# Substitutions in an antibody Fv designed against an iron-only hydrogenase system regulator

Target, the Anaerofustis iron-only hydrogenase system regulator (possibly a single domain): MRIAVVSMVLDDPTSVQKEVNEVIGSYKDIIKGRMGVPLPDEDVSIISIAVVGEVDMINAFTGRLGKIPNVQVKTSFSKKEI

Starting Fv, with heavy (HC) and light (LC) chains each numbered sequentially: VH: QVQLQESGPGLVKPSETLSLTCTVSGGSMSSTDVIWTWIRQSPGKGLEWIGHIFADGFAFYNPSLKSRLTISIDTSKTQFSLKLSSVTAADTAIYYCVRRRFSDRITIWGQGTMVTVSS VL: DIQMTQSPSSLSASVGDRVTITCQASQDIVDILNWYQQKPGKAPKLLIYDAKKLATGVPSRFSGSGSGTDFTFTISSLQPEDIATYFCQHLYDALWAFGGGTKVEIK

Backbone model:
Amino acid sequence: MRIAVVSMVLDDPTSVQKEVNEVIGSYKDIIKGRMGVPLPDEDVSIISIAVVGEVDMINAFTGRLGKIPNVQVKTSFSKKEI
Amino acid sequence: QVQLQESGPGLVKPSETLSLTCTVSGGSMSSTDVIWTWIRQSPGKGLEWIGHIFADGFAFYNPSLKSRLTISIDTSKTQFSLKLSSVTAADTAIYYCVRRRFSDRITIWGQGTMVTVSS
Amino acid sequence: DIQMTQSPSSLSASVGDRVTITCQASQDIVDILNWYQQKPGKAPKLLIYDAKKLATGVPSRFSGSGSGTDFTFTISSLQPEDIATYFCQHLYDALWAFGGGTKVEIK
Repeated sequence: MRIAVVSMVLDDPTSVQKEVNEVIGSYKDIIKGRMGVPLPDEDVSIISIAVVGEVDMINAFTGRLGKIPNVQVKTSFSKKEI
Repeated sequence: QVQLQESGPGLVKPSETLSLTCTVSGGSMSSTDVIWTWIRQSPGKGLEWIGHIFADGFAFYNPSLKSRLTISIDTSKTQFSLKLSSVTAADTAIYYCVRRRFSDRITIWGQGTMVTVSS
Repeated sequence: DIQMTQSPSSLSASVGDRVTITCQASQDIVDILNWYQQKPGKAPKLLIYDAKKLATGVPSRFSGSGSGTDFTFTISSLQPEDIATYFCQHLYDALWAFGGGTKVEIK
């Protein structure tokens, strides 16, 4: 089990928001918290998600998000294992 | 108990499409706790990841192969497949199909199948 | 994507020698790295996961260390059955990559 933060920048939120939300919903079992900040004047949204799960499951989640056009995904793993 | 077996032509001509099937026995392919993977190994070279596929058909591809690559899954036949178009001699390799379970990190490899690209 | 650079590409050592193999990742992968042994004609076998954890049934002469970008695999006392090619692999994301391999021989 690993602890991580998944950070996303959506460069055209209205075009991708539904697909992003569907992927997030499919991985609810690893999600511990979510924060979103819309920046409508810039046509950008920022989403940060705290996750706890097996590395392969976190990677499946981030891999699905990263295939969505105009979505940049970065993961920061804690050095602690649980 | 779960076993994976690669099948397909051992010889493919340049510019044609390489097509392989992995047949899974002793278990189902419907679990969301696993990924199904193709990996190849060139003679005398290291291992190269080709791509993954989930039971729902969602696939990830190695960026270096993505433009030529399709991975498909048929859970009712307990099979997943690889198609690589426009092959060259650089695609000559042993091709392995692989199952990785997330919860315990157990990875099961097929025996591998040699594919040679030659006129 | 993340690249793995492994060295040396081959080495020869005597039975009982300490053998060291290194891998370098193109970015910080924390400790999300595996080491594999592959004997001729066989699929790779997992030896070390999470950079330093011994897989079940693997002899204690095998060990791993490192974090971030620099990783080391060690055989403390080389045995004849350890003739194989060894690979590192990161699993930091779904786009897996392997090191180029190290062929280990007995001289």

All structures and binding changes were computed rather than measured, and reflect how a structure prediction model judged each mutant's interface.

## Tyrosine in place of HC Phe54, valine in place of LC Ile32, asparagine in place of LC Tyr92

HC Phe54 packed against the target's Ala60 and Arg64, and LC Ile32 against its Val55 and Phe77. LC Tyr92 also met Phe77 and hydrogen-bonded to the target's Thr75 backbone. The mutant was predicted to bind far worse than the starting design, and no reliable pose emerged. Shrinking both LC side chains may have uncovered a hydrophobic patch, but no substitution could be singled out.

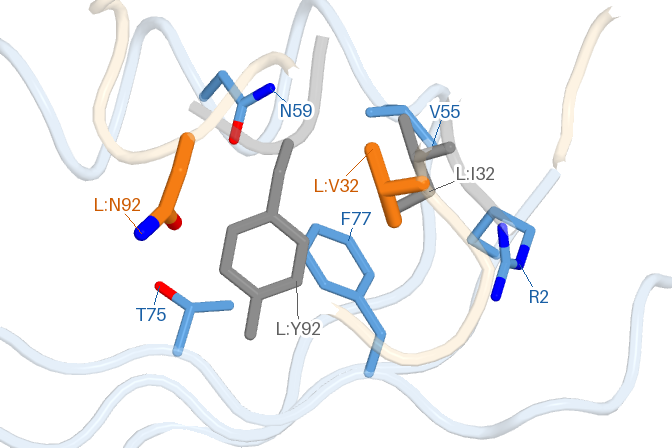
Valine in place of LC Ile32 and asparagine in place of LC Tyr92 near target Val55, Thr75 and Phe77, with old side chains gray, new ones orange and target residues blue. These views use one predicted model apiece and draw its polar contacts as dashes; the text goes by what most predictions agree on, which may be fewer bonds.

## Lysine in place of HC Thr32

This CDR-H1 threonine only grazed target Met57. With lysine, predicted affinity was essentially unchanged. The longer side chain hydrogen-bonded to the target's Ser26 backbone, perhaps too exposed to solvent to matter.

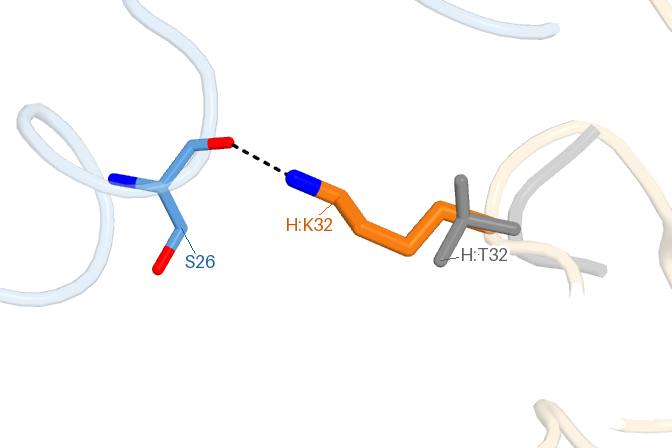
Lysine in place of HC Thr32, with target Ser26.

## Serine in place of HC Thr32

Serine removed a methyl group from the same threonine beside target Met57. This mutant also ranked level with the starting design. The faint contact persisted, suggesting a tolerant, peripheral position.

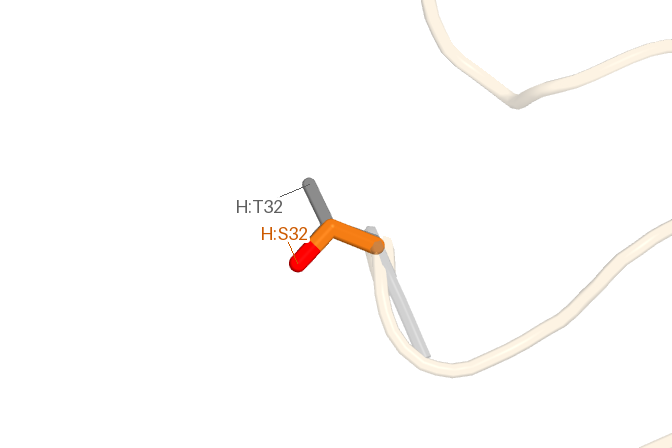
Serine in place of HC Thr32, with no target residue near enough to draw.

## Leucine in place of HC Phe54

The CDR-H2 phenylalanine rested on Ala60 and Arg64 of a target helix. Leucine was predicted to improve binding, and the mutant became the current lead. It only brushed those residues and target Tyr27, while HC Phe60 lost its packing on target Lys67. These sparser contacts did not explain the gain, although a smaller side chain might have let the loop settle more easily.

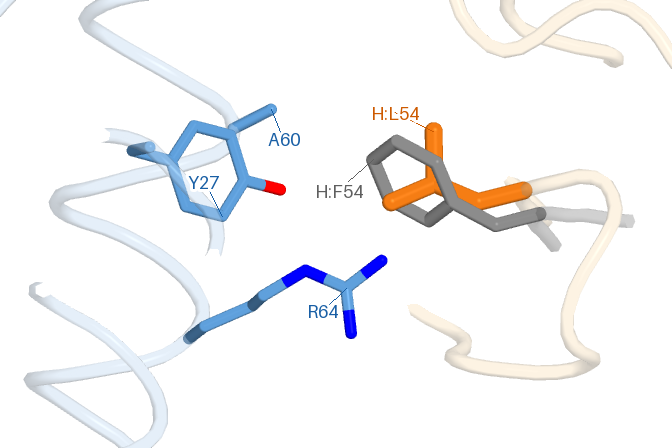
Leucine in place of HC Phe54, with target Tyr27, Ala60 and Arg64.

## Tryptophan in place of HC Phe102

In CDR-H3, this ring packed against target Asp56 and Met57. Predicted affinity decreased relative to the current lead. Tryptophan kept both partners and reached target Ala60, and HC Ile35 now packed on target Asp56. The indole may have crowded the helix despite the added contact.

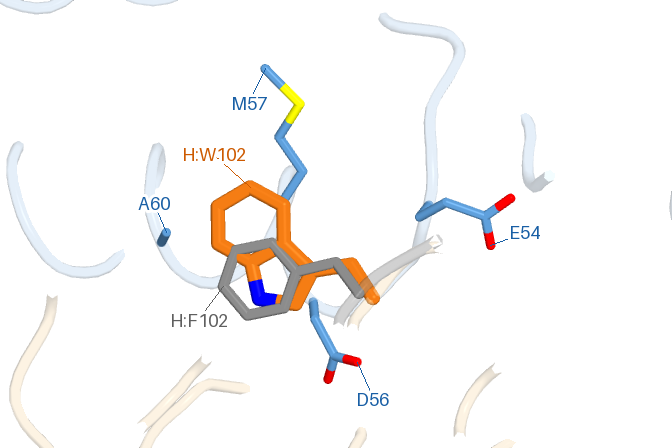
Tryptophan in place of HC Phe102, with target Glu54, Asp56, Met57 and Ala60.

## Serine in place of LC Asp93

The CDR-L3 aspartate lay at the fringe of target Asn59. Its replacement made no appreciable difference to predicted binding. Serine remained just as marginal, though LC Ala94 gained packing on that asparagine, so the charge appeared dispensable.

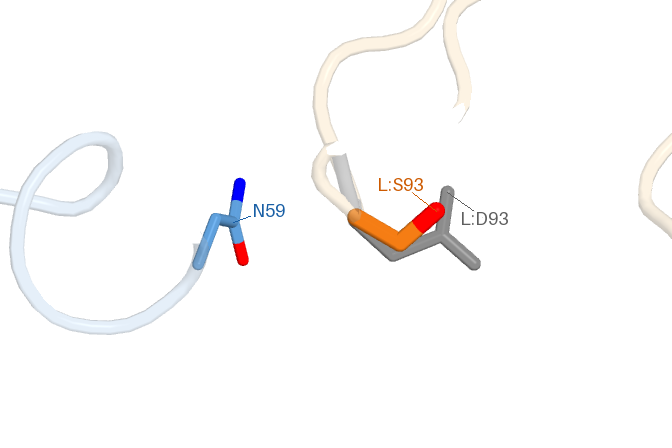
Serine in place of LC Asp93, with target Asn59.

## Lysine in place of HC Ser103, asparagine in place of HC Arg105, glutamate in place of LC Ile32

In the current lead, both HC residues skimmed target Glu54, while LC Ile32 covered target Val55 and Phe77. The mutant ranked far lower and could not be placed with confidence. Burying a carboxylate against nonpolar side chains was a plausible cause, though the glutamate was not tested alone.

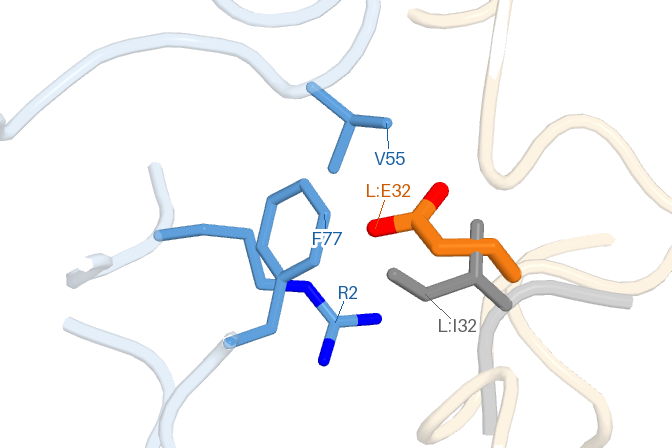
Glutamate in place of LC Ile32, laid onto the earlier pose, with target Arg2, Val55 and Phe77.

## Tyrosine in place of HC Phe102, valine in place of HC Arg105, proline in place of LC Asp31

HC Phe102 lay on target Asp56 and Met57, and HC Arg105 scarcely reached target Glu54. LC Asp31 formed a salt bridge with target Arg2, close to the like-charged Glu81. Together the substitutions were predicted to impair binding severely, leaving no dependable pose. Proline removed the bridging charge and may have distorted CDR-L1, but the HC changes could also have contributed.

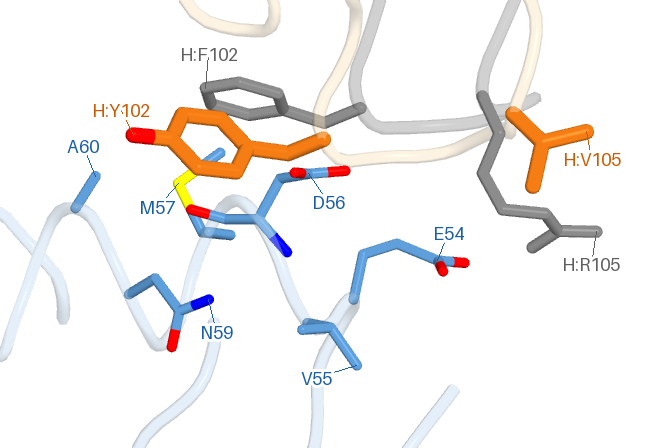
Tyrosine in place of HC Phe102 and valine in place of HC Arg105, laid onto the earlier pose, with target Glu54, Asp56, Met57 and Ala60.

## Lysine in place of HC Thr32, threonine in place of HC Ala59, leucine in place of LC Ile32

HC Thr32 and HC Ala59 made glancing contact with target Met57 and Lys67, respectively, and LC Ile32 sat on target Val55 and Phe77. Predicted affinity increased, and all three substitutions passed into the current lead.

HC Thr59 hydrogen-bonded to target Lys67 through both backbone and side chain. LC Leu32 preserved the hydrophobic packing, and LC Ala94 settled against target Asn59. HC Lys32 remained peripheral and had earlier been neutral alone, making threonine or leucine the likelier contributor.

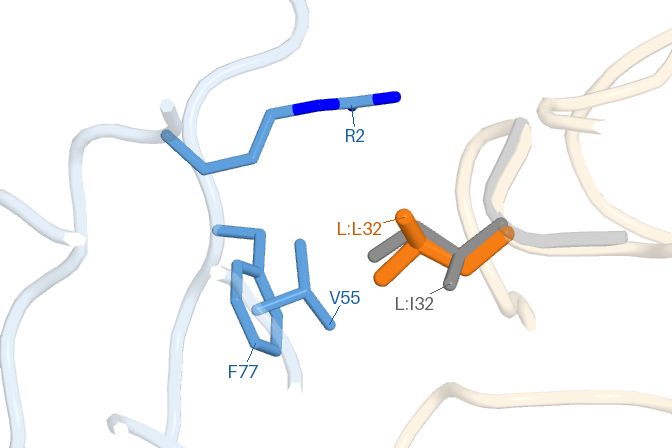
Leucine in place of LC Ile32, with target Arg2, Val55 and Phe77.

## Lysine in place of HC Arg105, proline in place of LC Leu91, threonine in place of LC Asp93, proline in place of LC Ala94

HC Arg105 was marginal to target Glu54. The LC residues all faced target Asn59: Leu91 made a backbone hydrogen bond, Asp93 grazed it and Ala94 packed against it. The mutant was predicted to bind much worse than the current lead.

LC Thr93 gained hydrogen bonds to target Asp56 and Asn59, but the bond from LC position 91 disappeared. So did the HC Thr59 side-chain bond to target Lys67 and the CDR-L1 packing on target Phe77 and Lys79. The prolines may have reshaped CDR-L3 and shifted the whole Fv.

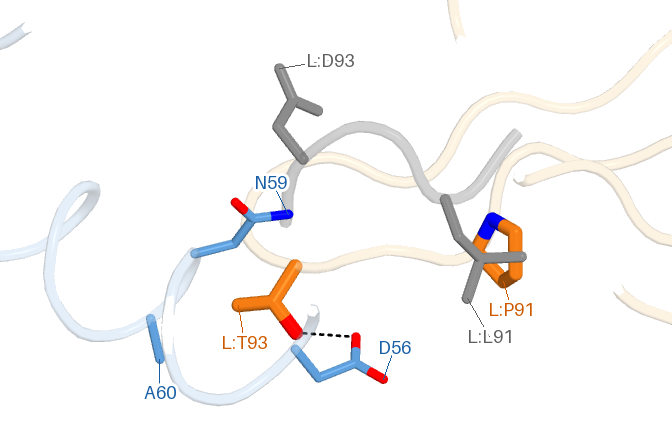
Threonine in place of LC Asp93 and proline in place of LC Leu91, with the old binder laid onto the new pose, beside target Asp56, Asn59 and Ala60.

## Valine in place of LC Tyr92

The tyrosine bonded to the target's Thr75 backbone and packed on its Phe77. With valine, the mutant ranked about equal to the current lead. Valine merely brushed target Asn59, and LC Val30 and LC Ala94 lost their packing. However, LC Asp93 gained hydrogen bonds to target Asn59 and Thr62, which may have compensated.

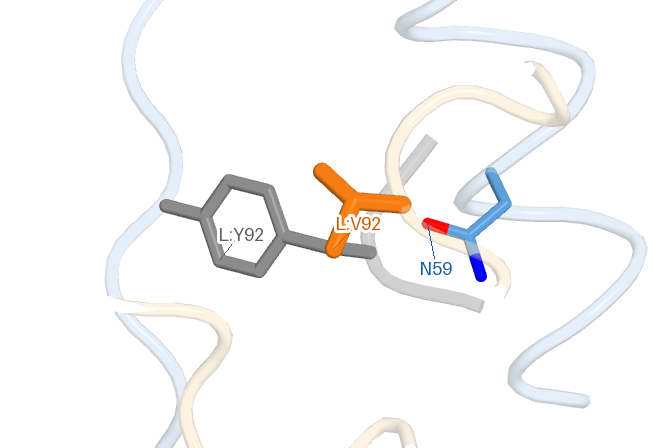
Valine in place of LC Tyr92, with the old binder laid onto the new pose, beside target Asn59.

## Leucine in place of HC Ile35 and HC Phe60, lysine in place of HC Arg100, threonine in place of LC Asp93

HC Ile35 had no steady partner, and HC Phe60 covered target Gly63. HC Arg100 packed and formed a salt bridge with target Asp56, while LC Asp93 grazed target Asn59. This combination was predicted to bind better and was carried forward as the current lead.

HC Lys100 kept the salt bridge and HC Leu60 the glycine contact, while HC Leu35 and LC Thr93 touched the target only lightly. Elsewhere, HC Phe58 reached target Gly63, HC Phe102 reached target Ala60, and LC Tyr92 bonded to the target's Phe77 backbone. These conservative changes may jointly have allowed a closer fit.

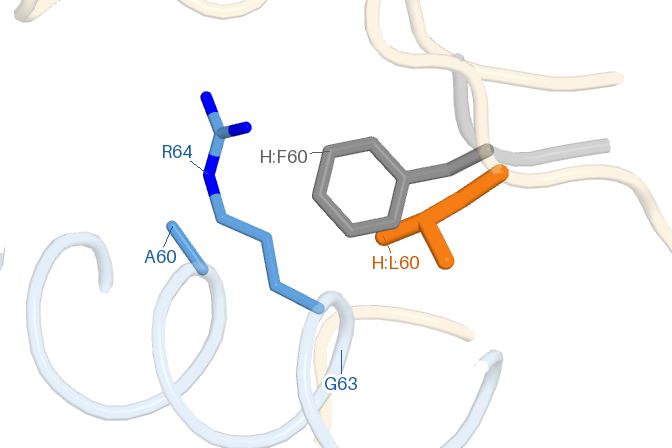
Leucine in place of HC Phe60, with target Ala60, Gly63 and Arg64.

## Serine in place of HC Asp56, histidine in place of HC Phe102, glycine in place of HC Ser103, tryptophan in place of LC Tyr92

HC Asp56 paired with target Arg64, HC Phe102 covered target Asp56, Met57 and Ala60, and HC Ser103 skimmed target Glu54. LC Tyr92 packed and hydrogen-bonded along the target strand at Thr75 and Phe77. Predicted affinity decreased sharply, and no credible pose was found. Losing a salt bridge while altering both aromatic contacts probably disturbed too much at once.

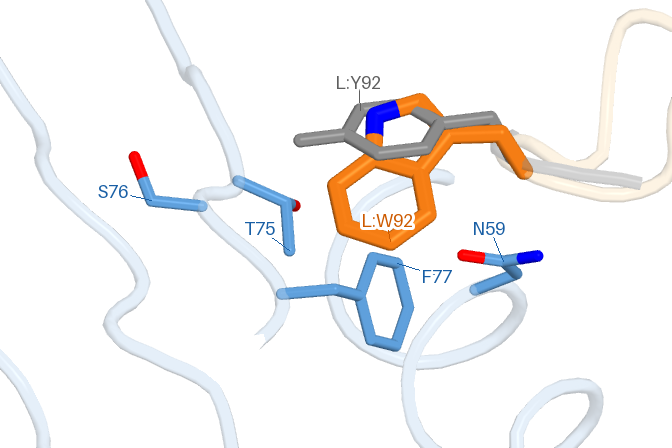
Tryptophan in place of LC Tyr92, laid onto the earlier pose, with target Asn59, Thr75, Ser76 and Phe77.

## Phenylalanine in place of HC Leu35, proline in place of HC Ser103, isoleucine in place of HC Arg105

HC Leu35 lightly touched target Asp56, as the other two did target Glu54. Predicted binding stayed near that of the current lead. HC Phe35 packed on target Asp56 and Ala60, possibly offsetting the loss of LC Tyr92's bond to the target's Phe77 backbone. HC Pro103 stayed marginal and HC Ile105 had no steady contact, suggesting that target Glu54 mattered little.

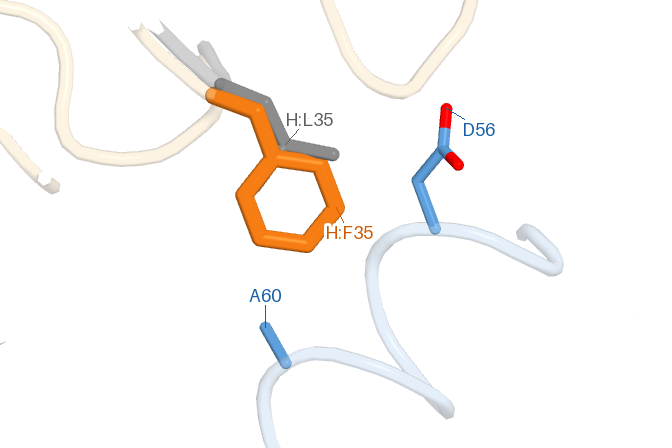
Phenylalanine in place of HC Leu35, with target Asp56 and Ala60.

## Isoleucine in place of LC Val30, tryptophan in place of LC Asp31, tyrosine in place of LC Leu91, valine in place of LC Tyr92

LC Val30 packed on target Lys79, and LC Asp31 paired with target Arg2. LC Leu91 bonded to target Asn59, and LC Tyr92 to the target's Thr75 and Phe77. The mutant ranked lower than the current lead.

LC Ile30 added packing on target Phe77, and LC Tyr91 on target Val55. LC Trp31 spread over target Arg2, Lys79 and Glu81, bonding to the Lys79 backbone. These gains apparently did not repay the lost salt bridge and tyrosine hydrogen bonds, although valine alone had been tolerated in an earlier lead.

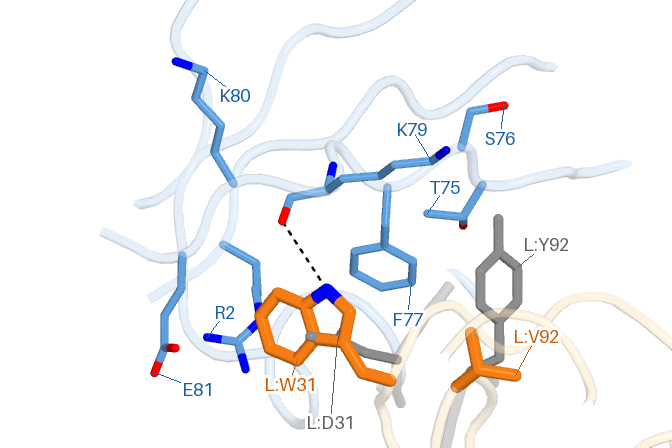
Tryptophan in place of LC Asp31 and valine in place of LC Tyr92, with target Arg2, Thr75, Phe77, Lys79 and Glu81.

## Threonine in place of LC Ala94

This alanine packed against target Asn59. Threonine was predicted to impair binding. It retained the packing, and LC Tyr92 added a backbone hydrogen bond to the same asparagine, so the contacts gave no clear explanation. A branched side chain may have fitted the space poorly.

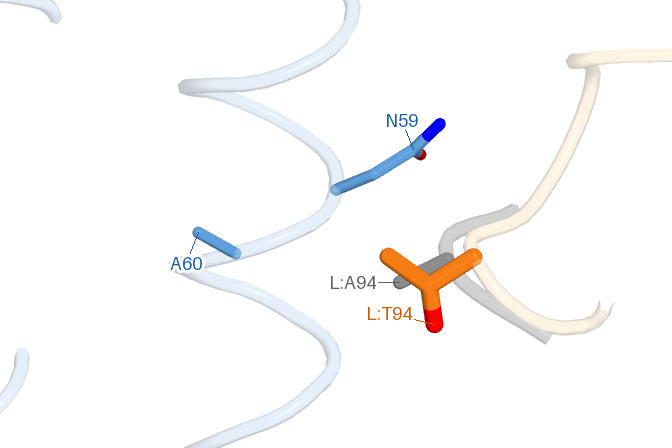
Threonine in place of LC Ala94, with target Asn59 and Ala60.

## The final design and the preferences of the target

The best design carried HC Lys32, Leu35, Leu54, Thr59, Leu60 and Lys100, with LC Leu32 and Thr93. It had a confidently modelled interface and was predicted to bind far better than the starting design.

Final sequence: VH: QVQLQESGPGLVKPSETLSLTCTVSGGSMSSKDVLWTWIRQSPGKGLEWIGHILADGFTLYNPSLKSRLTISIDTSKTQFSLKLSSVTAADTAIYYCVRKRFSDRITIWGQGTMVTVSS VL: DIQMTQSPSSLSASVGDRVTITCQASQDIVDLLNWYQQKPGKAPKLLIYDAKKLATGVPSRFSGSGSGTDFTFTISSLQPEDIATYFCQHLYTALWAFGGGTKVEIK

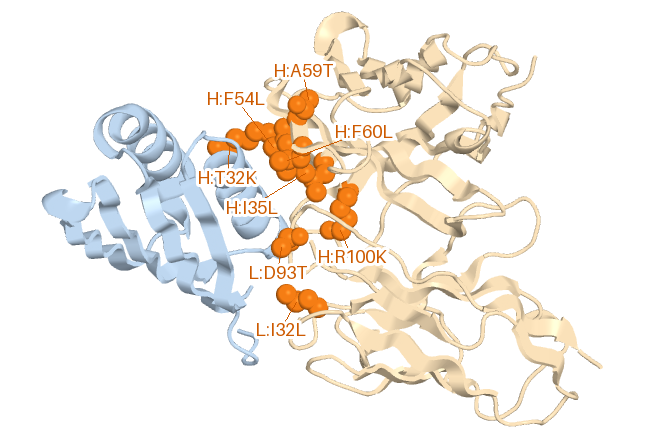
The final complex, with the target pale blue, the binder pale orange and side chains differing from the start as orange spheres.

Along the target's helix, the predictions favored complementary charges: HC Lys100 opposite Asp56, and HC Asp56 opposite Arg64. They also favored moderately sized hydrophobic groups, with HC Phe102 over target Met57 and Ala60, HC Phe58 and Leu60 over target Gly63, and leucine at HC position 54. Target Lys67 took hydrogen bonds from HC Thr59, while target Asn59 suited the LC Leu91 backbone and a small LC Ala94.

On the neighboring surface, the favored design covered target Val55 and Phe77 with LC Leu32 and target Lys79 with LC Val30, and bonded to the strand backbone through LC Tyr92. LC Asp31 and Asp50 paired with target Arg2, and LC Lys53 with target Glu81.

The predictions disfavored tryptophan at HC position 102 and threonine at LC position 94. Less certainly, because they appeared only in combinations, they argued against charge at LC position 32, prolines in CDR-L3 and removal of the aspartates facing target arginines. Additional contacts alone did not reliably improve predicted binding.